Scientist: The target is bacterial ribonuclease H, which cleaves the RNA in RNA–DNA hybrids. The site is a mostly helical patch with adjoining loops, and the binder is a nanobody, numbered sequentially along its chain.

Target: MKSVKLFSDGSCLGNPGAGGWAYILQYGDAIKKASGAEAMTTNNQMELTAAIMGLSALKQPCRVELFTDSEYVVKAISSWLAKWVATDFKGKKNADLWRRYLAAAAPHEIKASWVKGHAGHPQNEECDAMARAAAEAIKG

Starting nanobody: QLQLVESGGGLVQAGGSMRLSCAASRNIIKYYMGWHRQAPGKQRELVAKIVNRVTVYADSVKGRFTISRDNTKNTVYLQMNSLKVEDTAVYYCAAEHFVSRGTYWGQGTQVTVSS

Colleague: The structures are predictions, and every change in binding is computed from them rather than measured.

Scientist: The first round is R101K, in CDR3. What does the arginine do?

Colleague: Binder Arg101 forms a salt bridge with target Asp88 and lies against target Arg99, despite their like charges. With lysine, computed binding goes down, and no reliable pose emerges. Positive charge alone seems insufficient here.

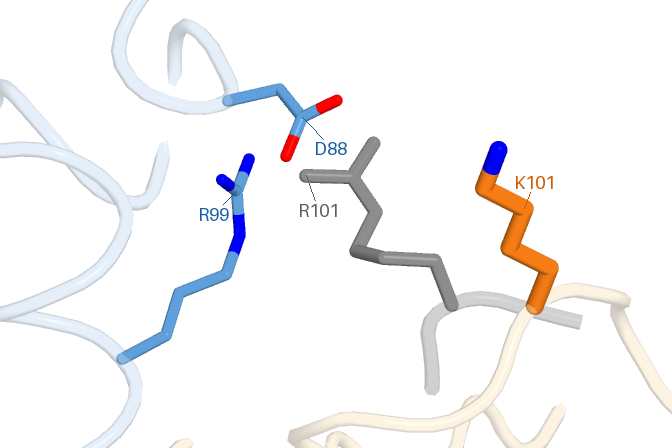
R101K, with the old side chain in gray, the new one in orange and target Asp88 and Arg99 in blue. Here and below, any dashes link polar atoms that lie close in one sampled model; the discussion ignores those that don't recur across predictions.

Scientist: What about I29R/V56D?

Colleague: Ile29 in CDR1 rests on target Ala106 and Pro107, and Val56 in CDR2 on target Ala86. Predicted affinity falls, leaving the placement uncertain. Both mutations put charge at nonpolar contacts, so either could be responsible.

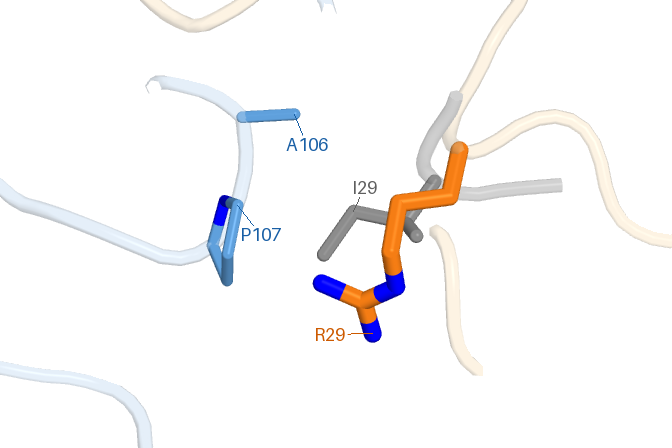
I29R beside target Ala106 and Pro107.

Scientist: And F98W, in CDR3?

Colleague: Binder Phe98 covers target Leu102 and Ala103. Computed binding goes down. There is no dependable pose to inspect, but tryptophan may be too bulky against this helix.

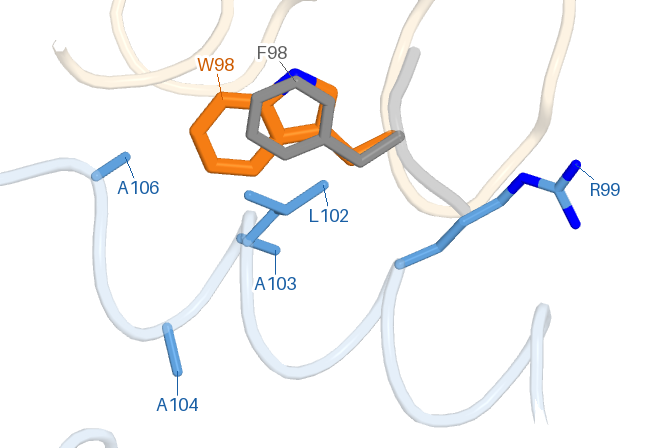
F98W with target Arg99, Leu102, Ala103 and Ala106.

Scientist: How does N52M/V54G fare in CDR2?

Colleague: Binder Asn52 hydrogen-bonds to the backbone of target Leu102 and touches target Ala106, while binder Val54 meets target Ala82. Predicted affinity falls, with no clear docking. Methionine cannot donate that hydrogen bond and glycine has no side chain to pack, so both are suspects.

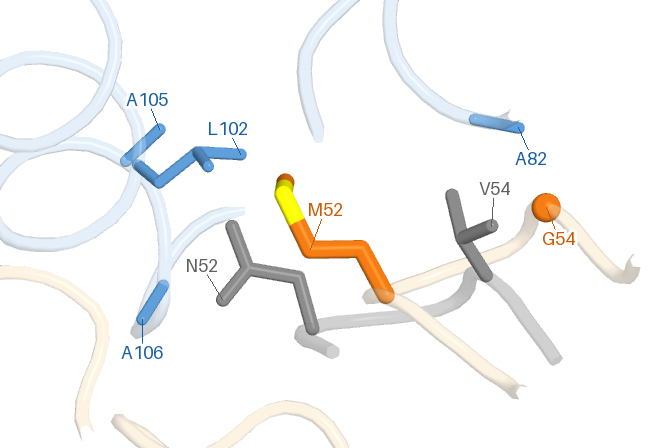
N52M/V54G near target Ala82, Leu102 and Ala106.

Scientist: I29Y puts a ring where isoleucine meets target Ala106 and Pro107. What happens?

Colleague: Computed binding goes down, and the new contacts are uncertain. The spot may suit a smaller, aliphatic side chain.

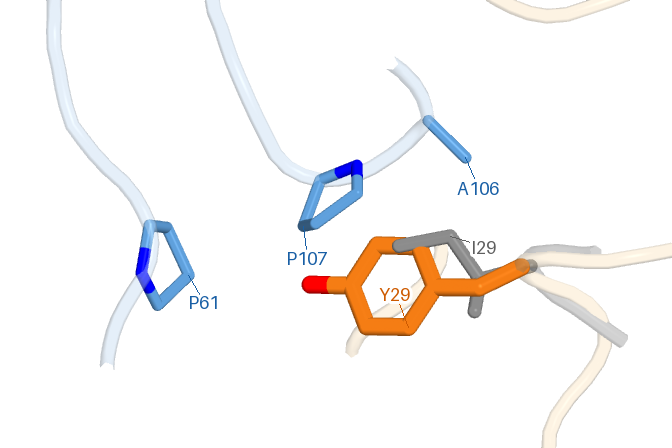
I29Y with target Pro61, Ala106 and Pro107.

Scientist: And the combination I29Y/Y32F?

Colleague: Besides replacing that isoleucine, it removes the hydroxyl of CDR1's Tyr32, a residue touching target Leu102. Predicted affinity falls, again without a trustworthy pose. Since I29Y is unfavorable alone, this says little about Y32F.

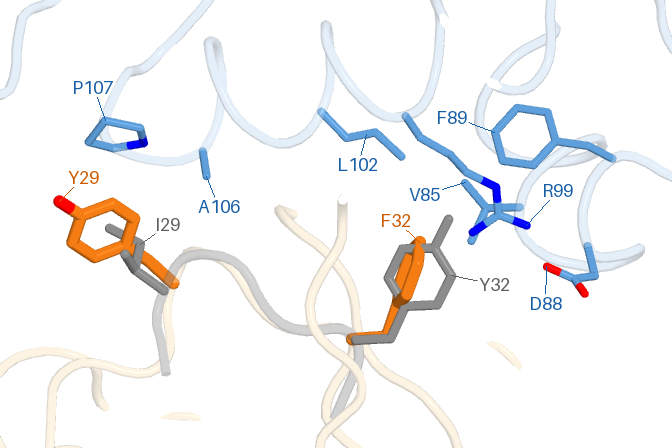
I29Y/Y32F with target residues including Leu102, Ala106 and Pro107.

Scientist: F98E swaps the ring over target Leu102 and Ala103 for an acid. What is the effect?

Colleague: Computed binding goes down, and the nanobody cannot be placed with confidence. A carboxylate is probably a poor match for those two nonpolar side chains.

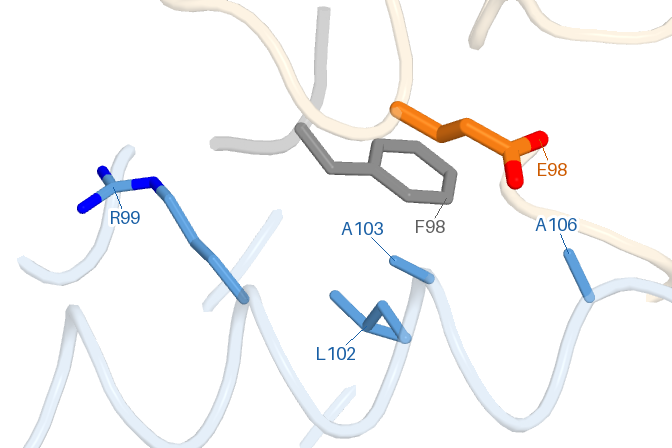
F98E with target Arg99, Leu102, Ala103 and Ala106.

Scientist: What does K30L do?

Colleague: Lys30 in CDR1 leans on target Ala103. Computed binding stays about level. Leucine keeps that contact, suggesting the charge matters little. The starting nanobody remains the parent sequence.

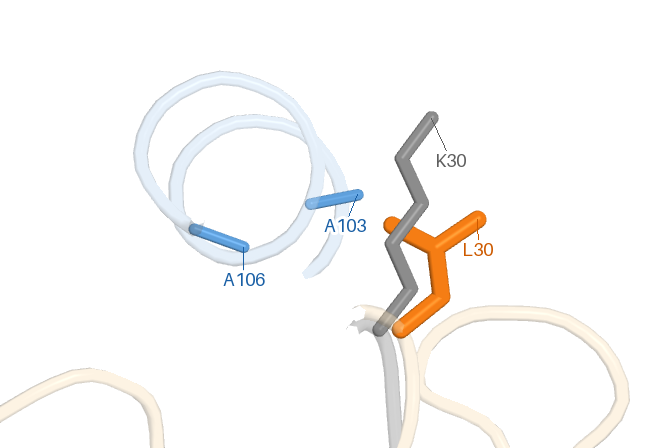
K30L beside target Ala103 and Ala106.

Scientist: Y32A removes the ring that touches target Leu102. How does that come out?

Colleague: Predicted affinity rises sharply, and this becomes the parent sequence. Binder Ala32 makes no lasting contact with the target, so its contacts don't explain the gain. Perhaps the ring keeps neighboring loops from settling against the helix.

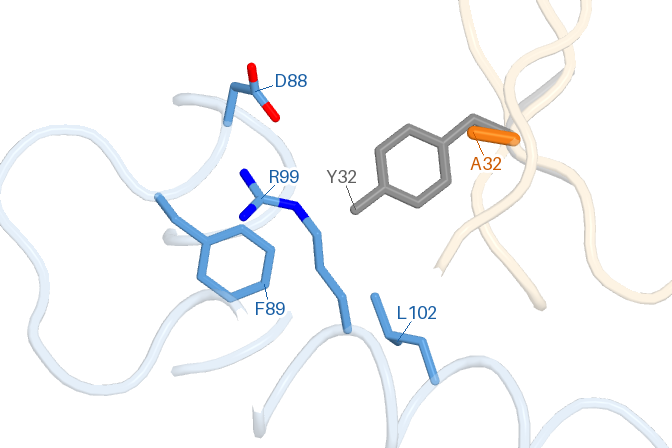
Y32A with target Asp88, Phe89, Arg99 and Leu102.

Scientist: What does R101K do on this background?

Colleague: Binder Arg101 still pairs with target Asp88 and lies along target Arg99. Computed binding goes down. Lysine finds no steady partner, and binder Lys30 loses its contact with target Ala103. Arginine's longer reach and flat guanidinium group probably supply something lysine lacks.

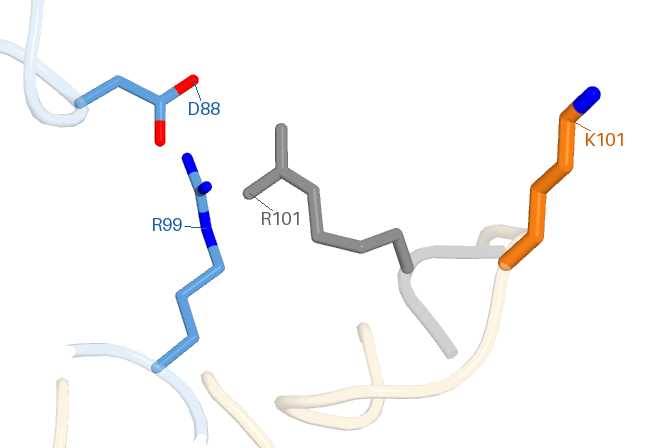
R101K beside target Asp88 and Arg99.

Scientist: And V51L/R101K?

Colleague: That combines the same lysine swap with a change at CDR2's Val51, which sits against target Val85 and Leu102. Predicted affinity falls steeply, and no convincing pose remains. The drop exceeds that of R101K alone, suggesting that leucine adds a penalty, perhaps by crowding a space that fits valine.

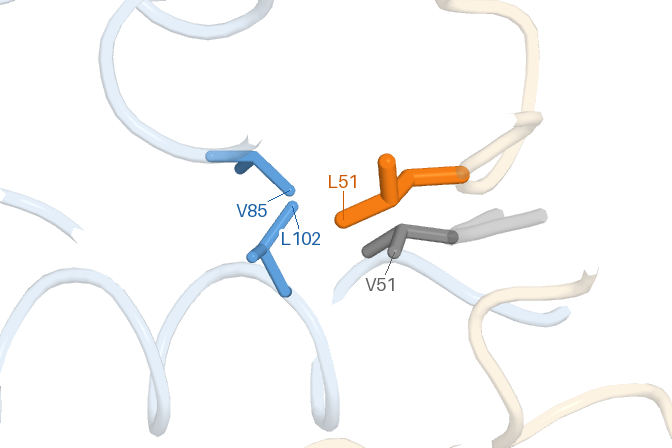
V51L with target Val85 and Leu102.

Scientist: In the F98L round, an aliphatic side chain replaces the ring on target Leu102 and Ala103. What follows?

Colleague: Computed binding goes up, so F98L joins Y32A in the parent sequence. Leucine touches the same two residues, so the partners alone don't account for it. A smaller nonpolar side chain may let CDR3 sit more snugly against the helix.

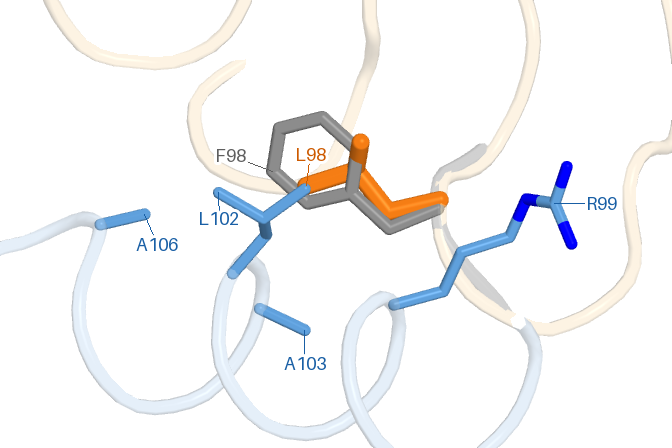
F98L near target Arg99, Leu102, Ala103 and Ala106.

Scientist: How about V54I/R101Y?

Colleague: Binder Val54 now touches target Ala82 and Val85, while binder Arg101 keeps its salt bridge to target Asp88 and its place beside target Arg99. Predicted affinity rises, and both mutations are carried forward. Isoleucine extends the packing to target Leu81. Tyrosine gives up the salt bridge but hydrogen-bonds to target Asp96 and Arg99, resting on the latter without charge repulsion.

Elsewhere, binder Arg53 gains a salt bridge with target Glu109. Binder Glu96 gains one with target Arg99, though it also comes near the like-charged target Asp88. Fuller packing and a better charge balance could both contribute, and neither mutation can be credited separately.

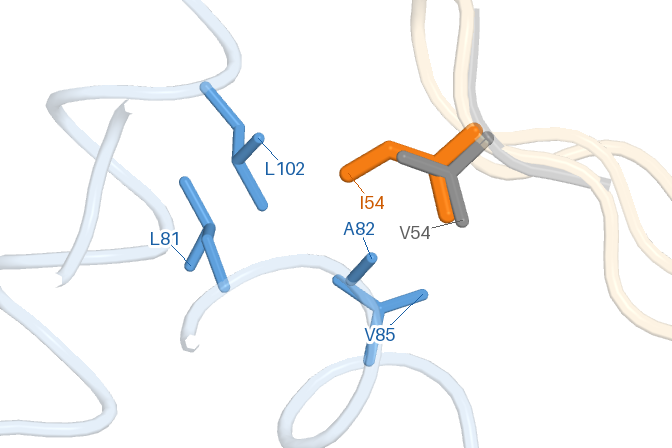
V54I with target Leu81, Ala82, Val85 and Leu102.

Scientist: What happens with L98F, which restores the ring?

Colleague: In the parent sequence, binder Leu98 contacts target Leu102 and Ala103, and its backbone hydrogen-bonds to target Arg99. Computed binding goes down a long way. Phenylalanine covers the same nonpolar pair, but binder Asn52 stops packing against target Leu102, binder Glu96 loses its salt bridge, and binder Tyr101 loses its bond to target Asp96. The ring seems to push its neighbors out of position.

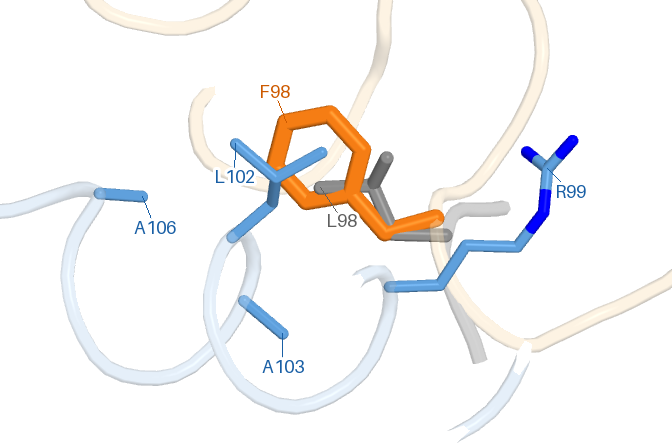
L98F with target Arg99, Leu102, Ala103 and Ala106.

Scientist: And I29L, where isoleucine rests on target Ala106 and Pro107?

Colleague: Predicted affinity is essentially unchanged, and the parent sequence keeps isoleucine. Leucine reaches both residues too, so aliphatic character and size appear to matter more than the branching.

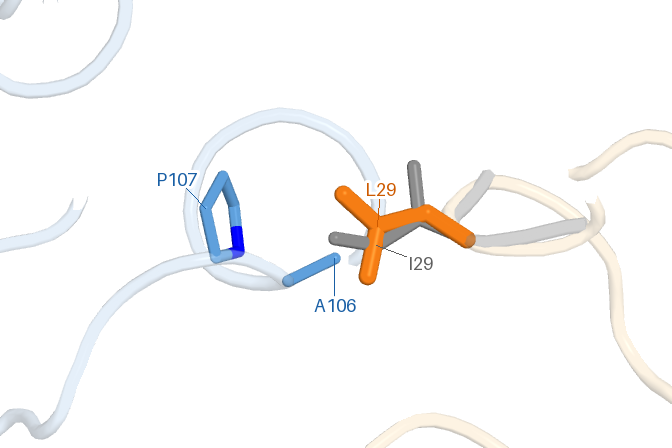
I29L beside target Ala106 and Pro107.

Scientist: How does I54Y/V99T come out?

Colleague: Binder Ile54 nestles against target Leu81, Ala82 and Val85, and Val99 in CDR3 touches target Arg100. Predicted affinity falls sharply. Threonine keeps valine's contact. Tyrosine trades target Val85 for Leu102, and both it and binder Arg53 hydrogen-bond to the backbone of target Ile77. The salt bridges from binder Arg53 and Glu96 disappear, as does the backbone bond from binder Leu98. The large ring may shift the interface, though threonine could share the blame.

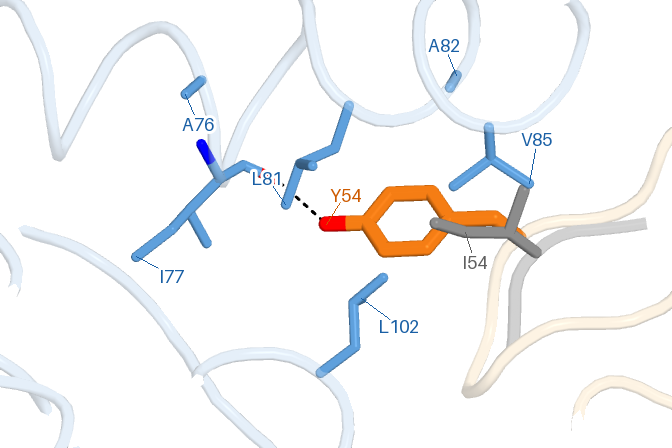
I54Y with target Ile77, Leu81, Ala82, Val85 and Leu102.

Scientist: What about Y101I?

Colleague: Binder Tyr101 hydrogen-bonds to target Asp96 and Arg99 and lies against that arginine. With isoleucine, computed binding goes down. The new side chain has no persistent contact, and binder Leu98 loses its backbone bond to target Arg99, although binder Arg53 gains a bond to the backbone of target His108. This position seems to suit a long, flat side chain that can hydrogen-bond.

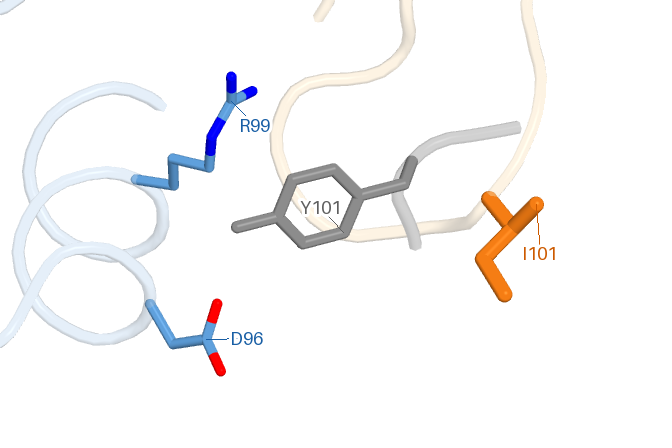
Y101I beside target Asp96 and Arg99.

Scientist: Which design ranks highest overall?

Colleague: The one carrying Y32A/V54I/F98L/R101Y. Its predicted affinity is far above that of the starting nanobody, and its interface is modelled with confidence.

Final nanobody: QLQLVESGGGLVQAGGSMRLSCAASRNIIKYAMGWHRQAPGKQRELVAKIVNRITVYADSVKGRFTISRDNTKNTVYLQMNSLKVEDTAVYYCAAEHLVSYGTYWGQGTQVTVSS

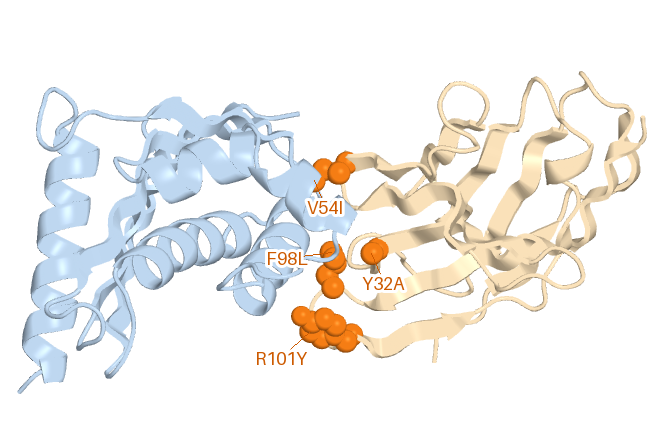
The final complex, with the target in pale blue, the binder in pale orange and the side chains that differ from the start as orange spheres.

Scientist: So what does this target want from a binder?

Colleague: The predictions favor moderately sized aliphatic side chains against its nonpolar patch. Binder Leu98 covers target Leu102 and Ala103, binder Val51 and Ile54 gather around target Val85, and isoleucine or leucine at binder position 29 meets target Ala106 and Pro107. At binder position 32, alanine is much preferred to tyrosine, even without a contact of its own.

Around that patch, they favor polar partners: binder Tyr101 for target Asp96 and Arg99, binder Glu96 for that same arginine, and binder Arg53 for target Glu109, with binder Lys49 and Asn52 bonding to the target's backbone. They disfavor aromatic rings or glutamate at binder position 98, tyrosine at 29, and lysine or isoleucine at 101. Charge at 29 or 56, leucine at 51, methionine at 52, and glycine or tyrosine at 54 also look risky, though that evidence comes only from paired mutations.